# Side-chain substitutions in a minibinder against KdsC

The target was the 3-deoxy-D-manno-octulosonate 8-phosphate phosphatase KdsC from the FCB group of bacteria.

Target sequence: MKVRKGATEKAQKVKMILLDVDGVLTDGSIIYSSNCGEIKVFNAQDGFGIVRAIELGLKVGIITGRESDIIKKRANELGITDLIQNAIDKVKPFETLASKYNLKPEQFCYVGDDILDIPLLKIVGFSAAPANARSEVKRVVDYVASASGGNGAVREIIDFILRAQKKI

Starting binder sequence: GEEEDKEEIEEEYRRQVRKLAKEYFKLQREERELRAELAASKSGKGSRALRKKLAKVQAEIEKVEGQLLDHFDNKEEKVKAQ

Structure prediction before any mutation:
Amino acid sequence: MKVRKGATEKAQKVKMILLDVDGVLTDGSIIYSSNCGEIKVFNAQDGFGIVRAIELGLKVGIITGRESDIIKKRANELGITDLIQNAIDKVKPFETLASKYNLKPEQFCYVGDDILDIPLLKIVGFSAAPANARSEVKRVVDYVASASGGNGAVREIIDFILRAQKKI
Amino acid sequence: GEEEDKEEIEEEYRRQVRKLAKEYFKLQREERELRAELAASKSGKGSRALRKKLAKVQAEIEKVEGQLLDHFDNKEEKVKAQ
């Protein structure tokens, strides 16, 4: 776990948490079934953290460069209504969400793991990465989780935000 | 004027990054497909050819990653210089 100076103050301002999927909600593994279908493995503790954040008044959304009915199903299970798929440029859908909710960049958290996440990570008020993120990503974020993607990193980051806001 | 020059630079930056990002996603998809094909193949010339193709795709990924990172760093330098 690496926490930059001022990370708690930044986390206090967060009103919306945006999440990547592959390498964040999953460990980045690609799994094929015997029927050649793709499998995604999500973490139950991440799911608990997301639901609790929503219940405590935060917004949670997903921005992913991929498209999958599996992602739609998971988002629906967790009560995530802001799901943006096929987002090669993640900054544009972020700007749309910021306008939709009348939120400033400083009121967002983004969790990413790959180099294409870097432009958005540099814009949001509180940026975070799982333990297994690219080194280039870990060097620019406010918070590097001790847990890896798909293995509780999102739960850990959410708990940090909620504790900074004294909601837990 | 100076304001028009800044807008043209920002548009070119976004255009170049978008092109590279599309190529990055395409190459990552190709890598995944080659890894799956290699995992299903038997050893021999077919497997060796797939490994060579995979290595080429991986090298292209590294090249595109470097170009993306260069753009992200150069954008930061221009902002600081203002």
């Amino acid at each position: 776990m690496k926490v930059r100076k001022g990370a708690t103050e930044k986390a206090q301002k967060v009103k919306m948490i945006l999440l990547d999927v592959d390498g964040v909600l999953t460990d980045g593994s690609i799994i094929y079934s015997s029927n050649c279908g793709e499998i995604k493995v999500f973490n139950a503790q991440d799911g608990f953290g997301i639901v609790r954040a929503i219940e405590l008044g935060l917004k949670v959304g997903i921005i992913t460069g991929r498209e999958s009915d599996i992602i739609k199903k998971r988002a629906n299970e967790l009560g995530i209504t802001d799901l943006i798929q096929n987002a090669i440029d993640k900054v544009k859908p972020f700007e749309t969400l910021a306008s939709k909710y009348n939120l400033k960049p400083e009121q967002f958290c983004y969790v990413g793991d790959d180099i294409l996440d870097i432009p958005l990570l540099k814009i949001v008020g509180f940026s975070a990465a799982p333990a297994n993120a690219r080194s280039e990503v870990k060097r620019v974020v406010d918070y590097v989780a001790s847990a890896s993607g798909g293995n509780g990193a999102v739960r850990e980051i959410i708990d940090f935000i909620l504790r900074a806001q004294k909601k837990i | 004027g100076e304001e028009e020059d800044k807008e043209e630079i920002e548009e070119e930056y976004r255009r170049q990054v978008r092109k590279l990002a599309k190529e990055y996603f395409k190459l990552q998809r190709e890598e995944r497909e080659l890894r799956a094909e290699l995992a299903a193949s038997k050893s021999g010339k077919g497997s060796r050819a797939l490994r060579k193709k995979l290595a080429k795709v991986q090298a292209e990924i590294e090249k595109v990653e470097g170009q993306l990172l260069d753009h992200f760093d150069n954008k930061e330098e221009k902002v600081k210089a203002q």

All structures and effects on binding were computed, and none was tested experimentally.

## 1. Ala21Val, Tyr24Phe and Phe25Val

Three mutations altered the binder's first helix, where Ala21, Tyr24 and Phe25 all touched target Leu116. Tyr24 also met target Ile115 and hydrogen-bonded to Asp114, while Phe25 reached target Gly65 and Ile88. With these changes, predicted affinity fell sharply. No reliable binding arrangement emerged, leaving the cause uncertain, although two β-branched valines may have strained the helix.

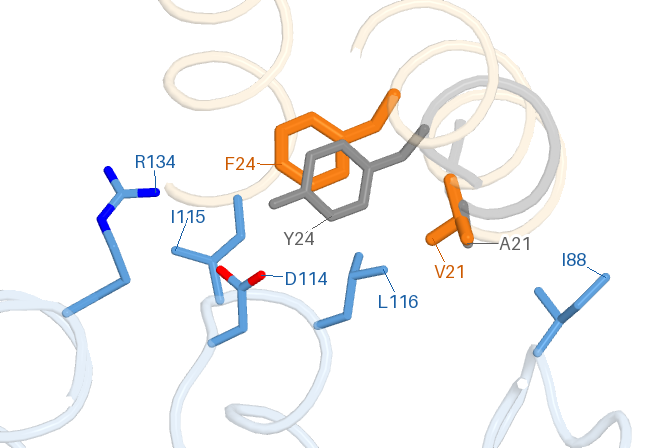
Tyr24Phe and Ala21Val, with old side chains in gray, new ones in orange and target residues, including Asp114 and Leu116, in blue. Only one of the repeated predictions is pictured each time, with dashes for its possible hydrogen bonds; a bond that most other predictions lack is treated as absent in the text.

## 2. Ala21Glu, Tyr24Phe and Glu76Asp

Binder Ala21 and Tyr24, both against target Leu116, were changed alongside second-helix Glu76, which formed a salt bridge with target Lys122. The variant was predicted to be affinity-lowering. Asp76 kept the bridge, but Phe24 lost the hydrogen bond to target Asp114, and Glu21 approached target Asp89. Repulsion between these last two carboxylates plausibly contributed.

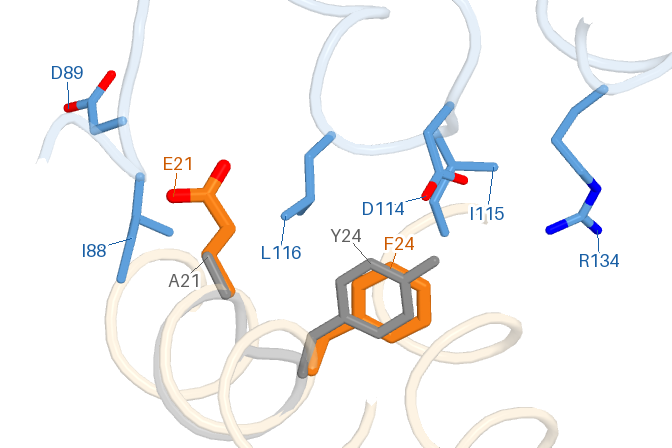
Tyr24Phe and Ala21Glu with target Asp89, Asp114 and Leu116.

## 3. Arg32Phe, Glu65Tyr and Leu68Trp

Binder Arg32 lay against target Ile30, near Arg66. On the second helix, Glu65 paired with target Arg134, and Leu68 covered target Ile115 and Leu116. The variant was predicted to perform far worse than the starting design, still the best so far. Its placement was uncertain, but tryptophan may have been too bulky for the space leucine had filled.

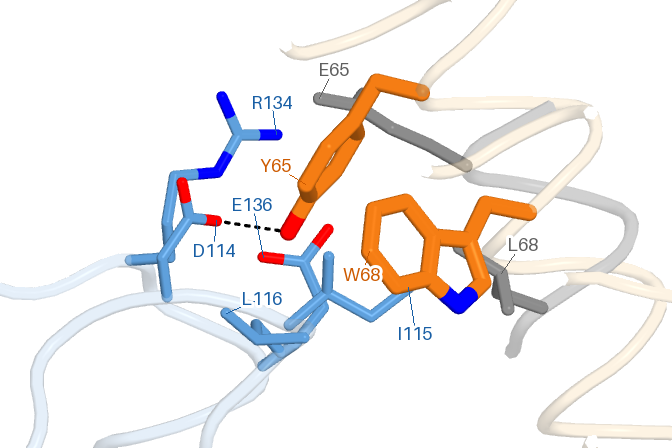
Glu65Tyr and Leu68Trp with target Ile115, Leu116 and Arg134.

## 4. Gln28Pro, Ala36Val and Leu68Tyr

In the binder, Gln28 hydrogen-bonded to target Asp114, Ala36 touched target Tyr32, and Leu68 rested on target Ile115 and Leu116. Replacing them greatly reduced predicted affinity, and no dependable complex was obtained. Proline, which lacks a backbone amide hydrogen, probably disturbed the first helix, and Tyr68 may have added crowding.

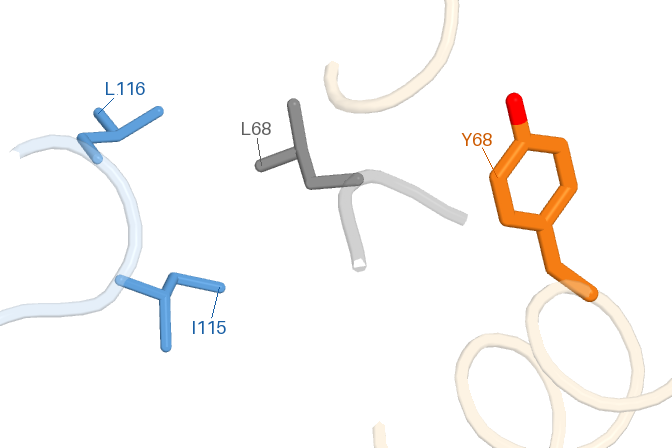
Leu68Tyr, superimposed on the earlier design's pose, with target Ile115 and Leu116.

## 5. Tyr24Glu, Ala36Val and Phe72Leu

Binder Tyr24 spanned target Asp114 to Leu116, Ala36 met target Tyr32, and second-helix Phe72 covered target Ile118 and Pro119. The prediction classed this variant as strongly affinity-lowering. Its contacts could not be assigned, although Glu24 would have put a negative charge beside target Asp114 while removing a ring from a hydrophobic surface.

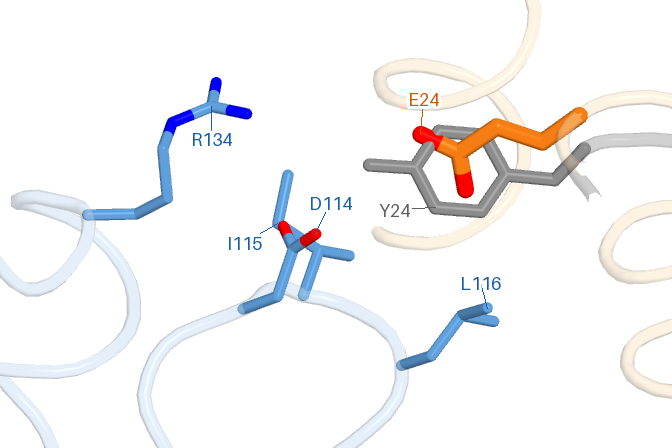
Tyr24Glu with target Asp114, Ile115 and Leu116.

## 6. Tyr24Trp, Gln28Lys and Ala36Trp

This trial replaced binder Tyr24 and Gln28, both hydrogen-bonded to target Asp114, and Ala36, beside target Tyr32. Modelled binding was on par with the starting design, which was retained. Both hydrogen bonds disappeared, but Trp24 still touched target Asp114 and Leu116, and Trp36 met target Tyr32. The bonds therefore seemed dispensable, at least with large rings present.

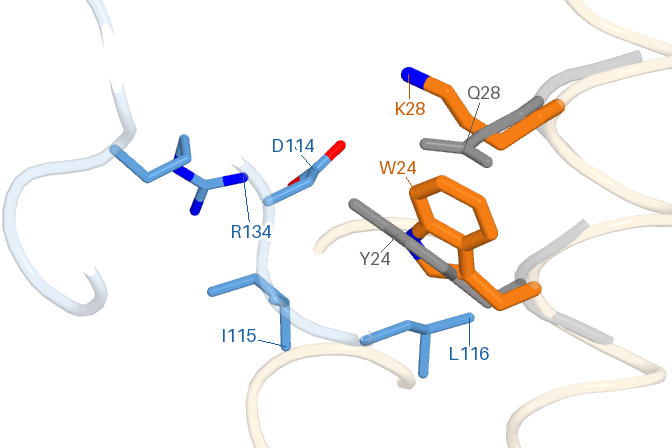
Tyr24Trp and Gln28Lys with target Asp114, Ile115 and Leu116.

## 7. Phe25Tyr, Glu65Trp and Phe72Tyr

Binder Phe25 contacted target Gly65, Ile88 and Leu116, Glu65 paired with target Arg134, and Phe72 covered target Ile118 and Pro119. Predicted affinity held steady, and the mutations were not kept. Tyr25 preserved its packing, Trp65 hydrogen-bonded to target Glu136, and Tyr72 bonded to the backbone of target Ile115. Binder Glu62 took over the salt bridge, while Gln28 lost its hydrogen bond, so gains and losses may have cancelled.

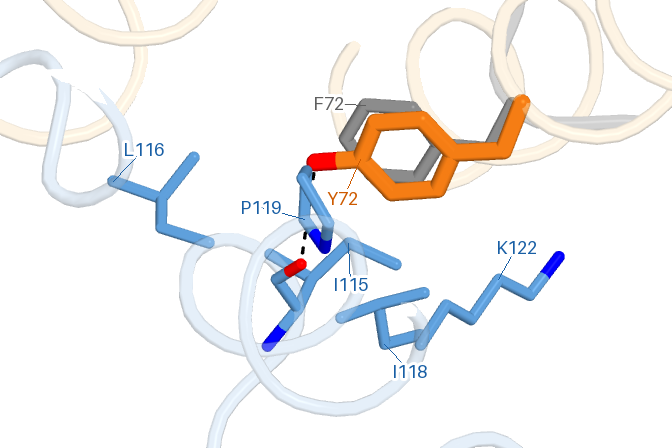
Phe72Tyr with target Ile115, Ile118 and Pro119.

## 8. Arg18His, Phe25Ile and Leu69Val

Binder Arg18 grazed target Asp89, Phe25 lay across target Gly65, Ile88 and Leu116, and Leu69 touched target Ile115. The variant was computed to be affinity-preserving and was set aside. His18 reached target Ile88, Ile25 gave up only target Gly65, and Val69 kept its contact. Position 25 apparently did not require an aromatic ring.

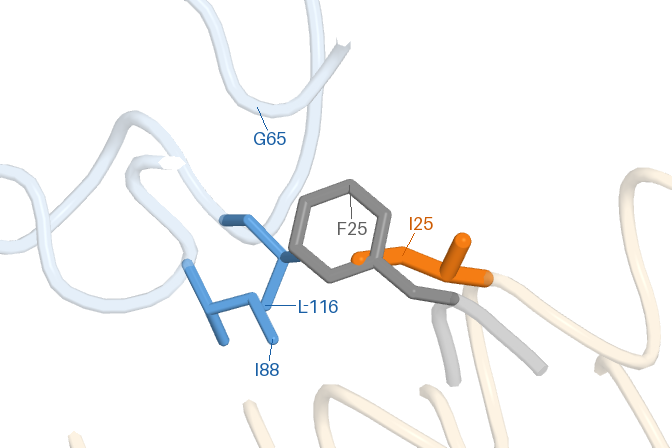
Phe25Ile with target Gly65, Ile88 and Leu116.

## 9. Val17His, Arg29His and His71Leu

Binder Val17 and Arg29 on the first helix, and His71 on the second, had no persistent contact with the target. The variant was predicted to bind better than the starting design and became the best design so far. His17 now touched target Asp89 and His29 met target Tyr32, while Leu71 stayed outside the interface. The wider footprint may have helped, though no single mutation could be credited.

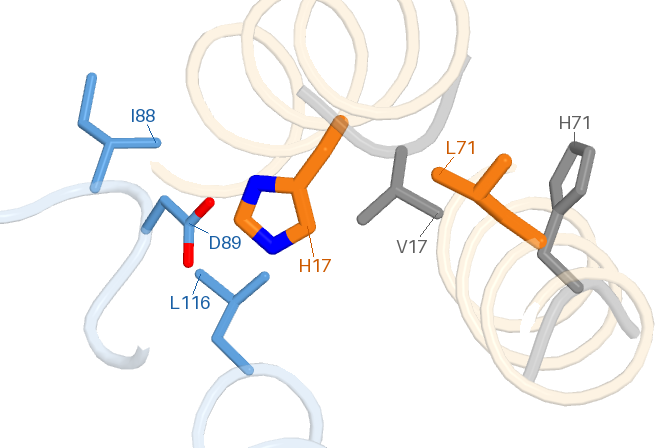
Val17His and His71Leu with target Ile88, Asp89 and Leu116.

## 10. Lys22Ile, Phe25Met and Lys63Val

Binder Lys22 and Phe25 both touched target Ile88, whereas second-helix Lys63 had no regular partner on the target. Predicted affinity rose, and all three mutations were carried forward. Ile22 and Met25 met the same residues as their predecessors, so the contacts did not explain the gain. Nonpolar isoleucine and flexible methionine may simply have suited this hydrophobic surface better.

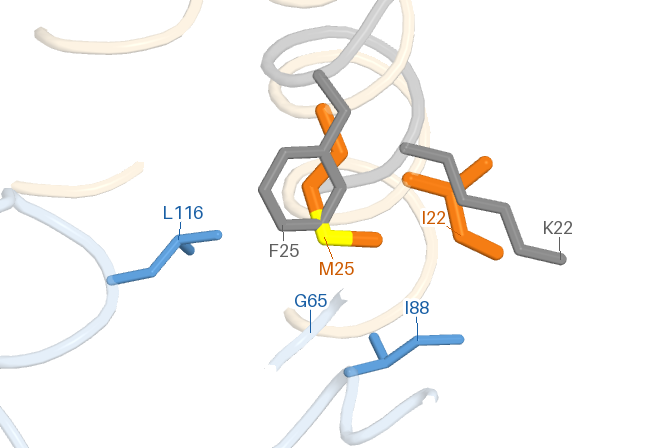
Phe25Met and Lys22Ile with target Gly65, Ile88 and Leu116.

## 11. Arg14Glu, His17Leu and Leu69Phe

Binder Arg14 made no lasting contact, His17 touched target Asp89, and Leu69 now met target Ile115 and Glu136. The variant was modelled as affinity-preserving and was not adopted. Leu17 and Phe69 kept those partners, while Glu14 formed a salt bridge with target Lys92 but approached Asp89. That repulsion, with reduced packing by binder Ile22 and Phe72, may have offset the bridge.

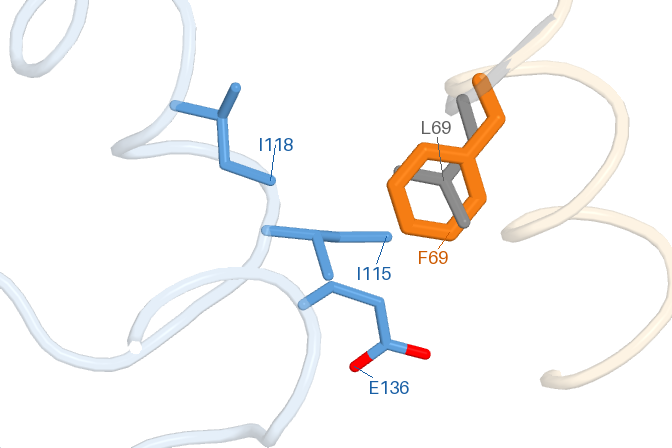
Leu69Phe with target Ile115, Ile118 and Glu136.

## 12. Glu33Ser, Leu68Glu and Phe72Trp

Binder Glu33 brushed target Tyr32, Leu68 covered target Ile115 and Leu116, and Phe72 spanned target Ile115, Ile118 and Pro119. Predicted binding was far worse than for the best design so far. Ser33 made no stable contact, Glu68 set a charge against leucine's former partners, and Trp72 left both isoleucines, touching target Pro119 and Lys122. Several first-helix contacts also vanished. Burial of the carboxylate and poorer packing were both plausible causes.

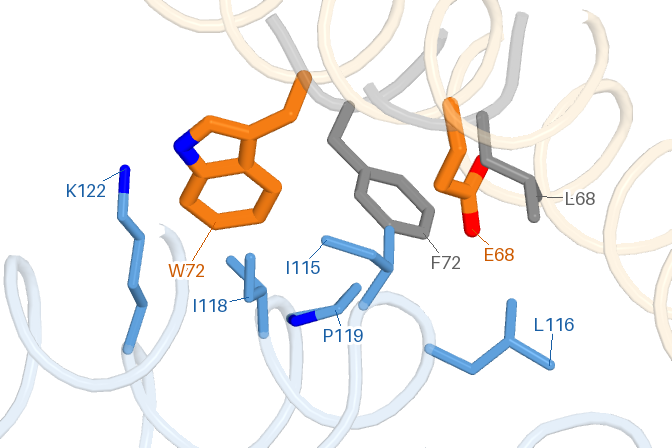
Phe72Trp and Leu68Glu with target Ile115, Leu116, Pro119 and Lys122.

## 13. Ala21Gly, Arg32Lys and Glu65Asp

Binder Ala21 touched target Leu116, Arg32 lay on target Ile30, and Glu65 paired with target Arg134. Shortening all three lowered predicted affinity steeply. Lys32 gained a hydrogen bond to the backbone of target Gly28, and Asp65 kept the bridge but neared target Glu136. Gly21 only skimmed target Ile88 and Leu116, and lost packing, together with glycine's low helix propensity, may have outweighed the new contacts.

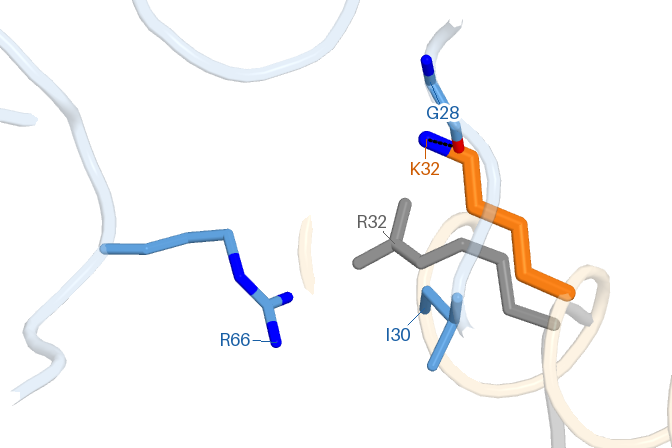
Arg32Lys with target Gly28, Ile30 and Arg66.

## 14. Ala21Gly, Glu65Pro and Phe72Tyr

The mutations affected binder Ala21 beside target Leu116, Glu65 beside target Arg134, and Phe72 over target Ile115, Ile118 and Pro119. The variant was predicted to be strongly affinity-lowering and could not be placed reliably. Because Tyr72 had been tolerated in trial 7, the likelier cause was glycine in one helix, proline in the other, or both.

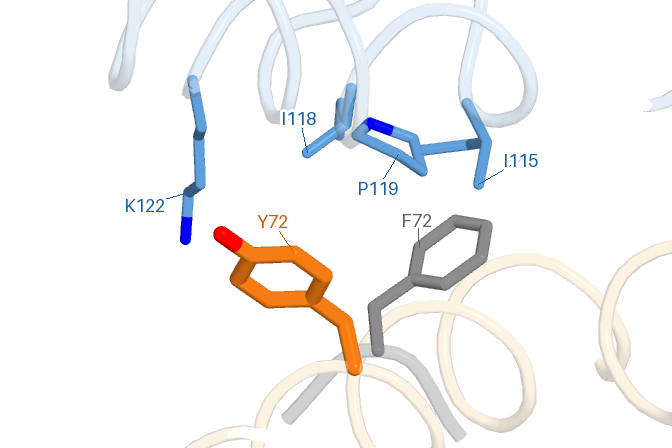
Phe72Tyr with target Ile115, Ile118, Pro119 and Lys122.

## 15. Glu11Arg, His17Tyr and Leu68Ile

Binder Glu11 lay outside the interface, His17 touched target Asp89, and Leu68 covered target Ile115 and Leu116. Predicted binding was comparable to that of the best design so far, which was retained. Arg11 found no partner, and Ile68 preserved the packing, probably because it resembled leucine. Tyr17 extended to target Pro119 and hydrogen-bonded to the backbone of Leu116, but the contacts did not reveal why this brought no benefit.

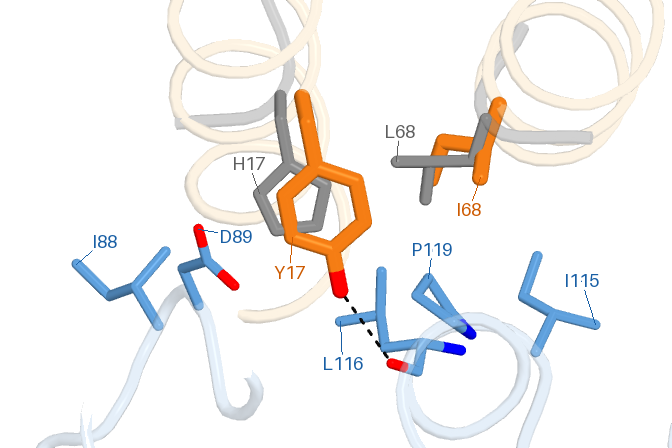
His17Tyr and Leu68Ile with target Asp89, Ile115, Leu116 and Pro119.

## 16. Lys56Ala, Ile61Val and Glu65Ala

On the binder's second helix, Lys56 and Ile61 lacked consistent target contacts, while Glu65 bridged to target Arg134 but lay near Asp114. With these mutations predicted affinity rose, and all were kept. Ala56 remained outside the interface, Val61 grazed target Arg134, and Ala65 settled against target Ile115. Binder Glu62 took over the bridge, although Arg18 and Ile22 lost contact with target Ile88. Relieving repulsion from target Asp114 while keeping a salt bridge may have contributed.

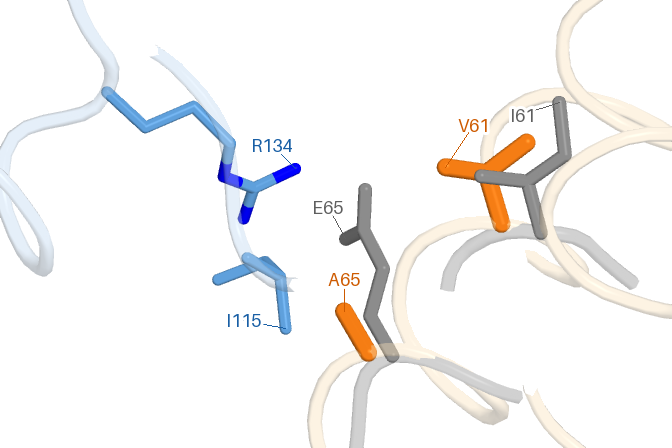
Glu65Ala and Ile61Val with target Ile115 and Arg134.

## The resulting design and the target's preferences

The best design overall combined the mutations of trials 9, 10 and 16. It was predicted to bind far better than the starting design, with a confidently modelled interface.

Final binder sequence: GEEEDKEEIEEEYRRQHRKLAIEYMKLQHEERELRAELAASKSGKGSRALRKKLAAVQAEVEVVAGQLLDLFDNKEEKVKAQ

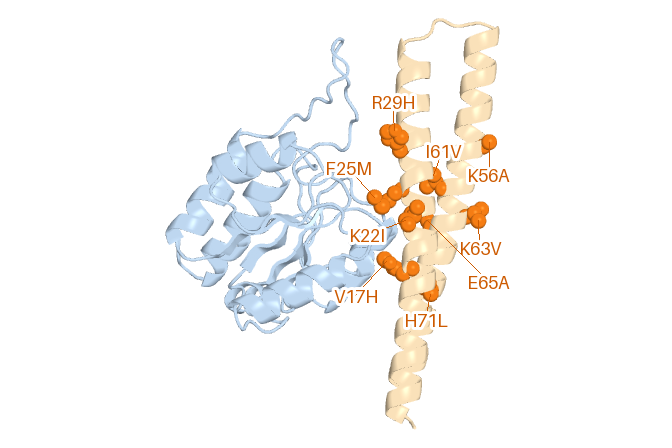
The final complex, with the target in pale blue, the binder in pale orange and side chains that differ from the start as orange spheres.

The predictions favored a binder that enclosed target Ile115, Leu116, Ile118 and Pro119 with well-fitted, largely nonpolar side chains. On the binder, this meant alanine at 21, tyrosine or perhaps tryptophan at 24, leucine or isoleucine at 68, a hydrophobic residue at 69, and phenylalanine or tyrosine at 72. Position 25, facing target Ile88, accepted methionine, isoleucine or an aromatic ring. Around this core, the favored design placed His17 against target Asp89 and a small, neutral Ala65 against target Ile115, while Glu62 and Glu76 paired with target Arg134 and Lys122, respectively.

The predictions disfavored proline or glycine within the helices, acidic residues at binder positions 21, 24 and 68, and large rings at 68. Additional hydrogen bonds or salt bridges did not reliably improve predicted binding. Since every trial combined three mutations, each preference for an individual position remained an inference.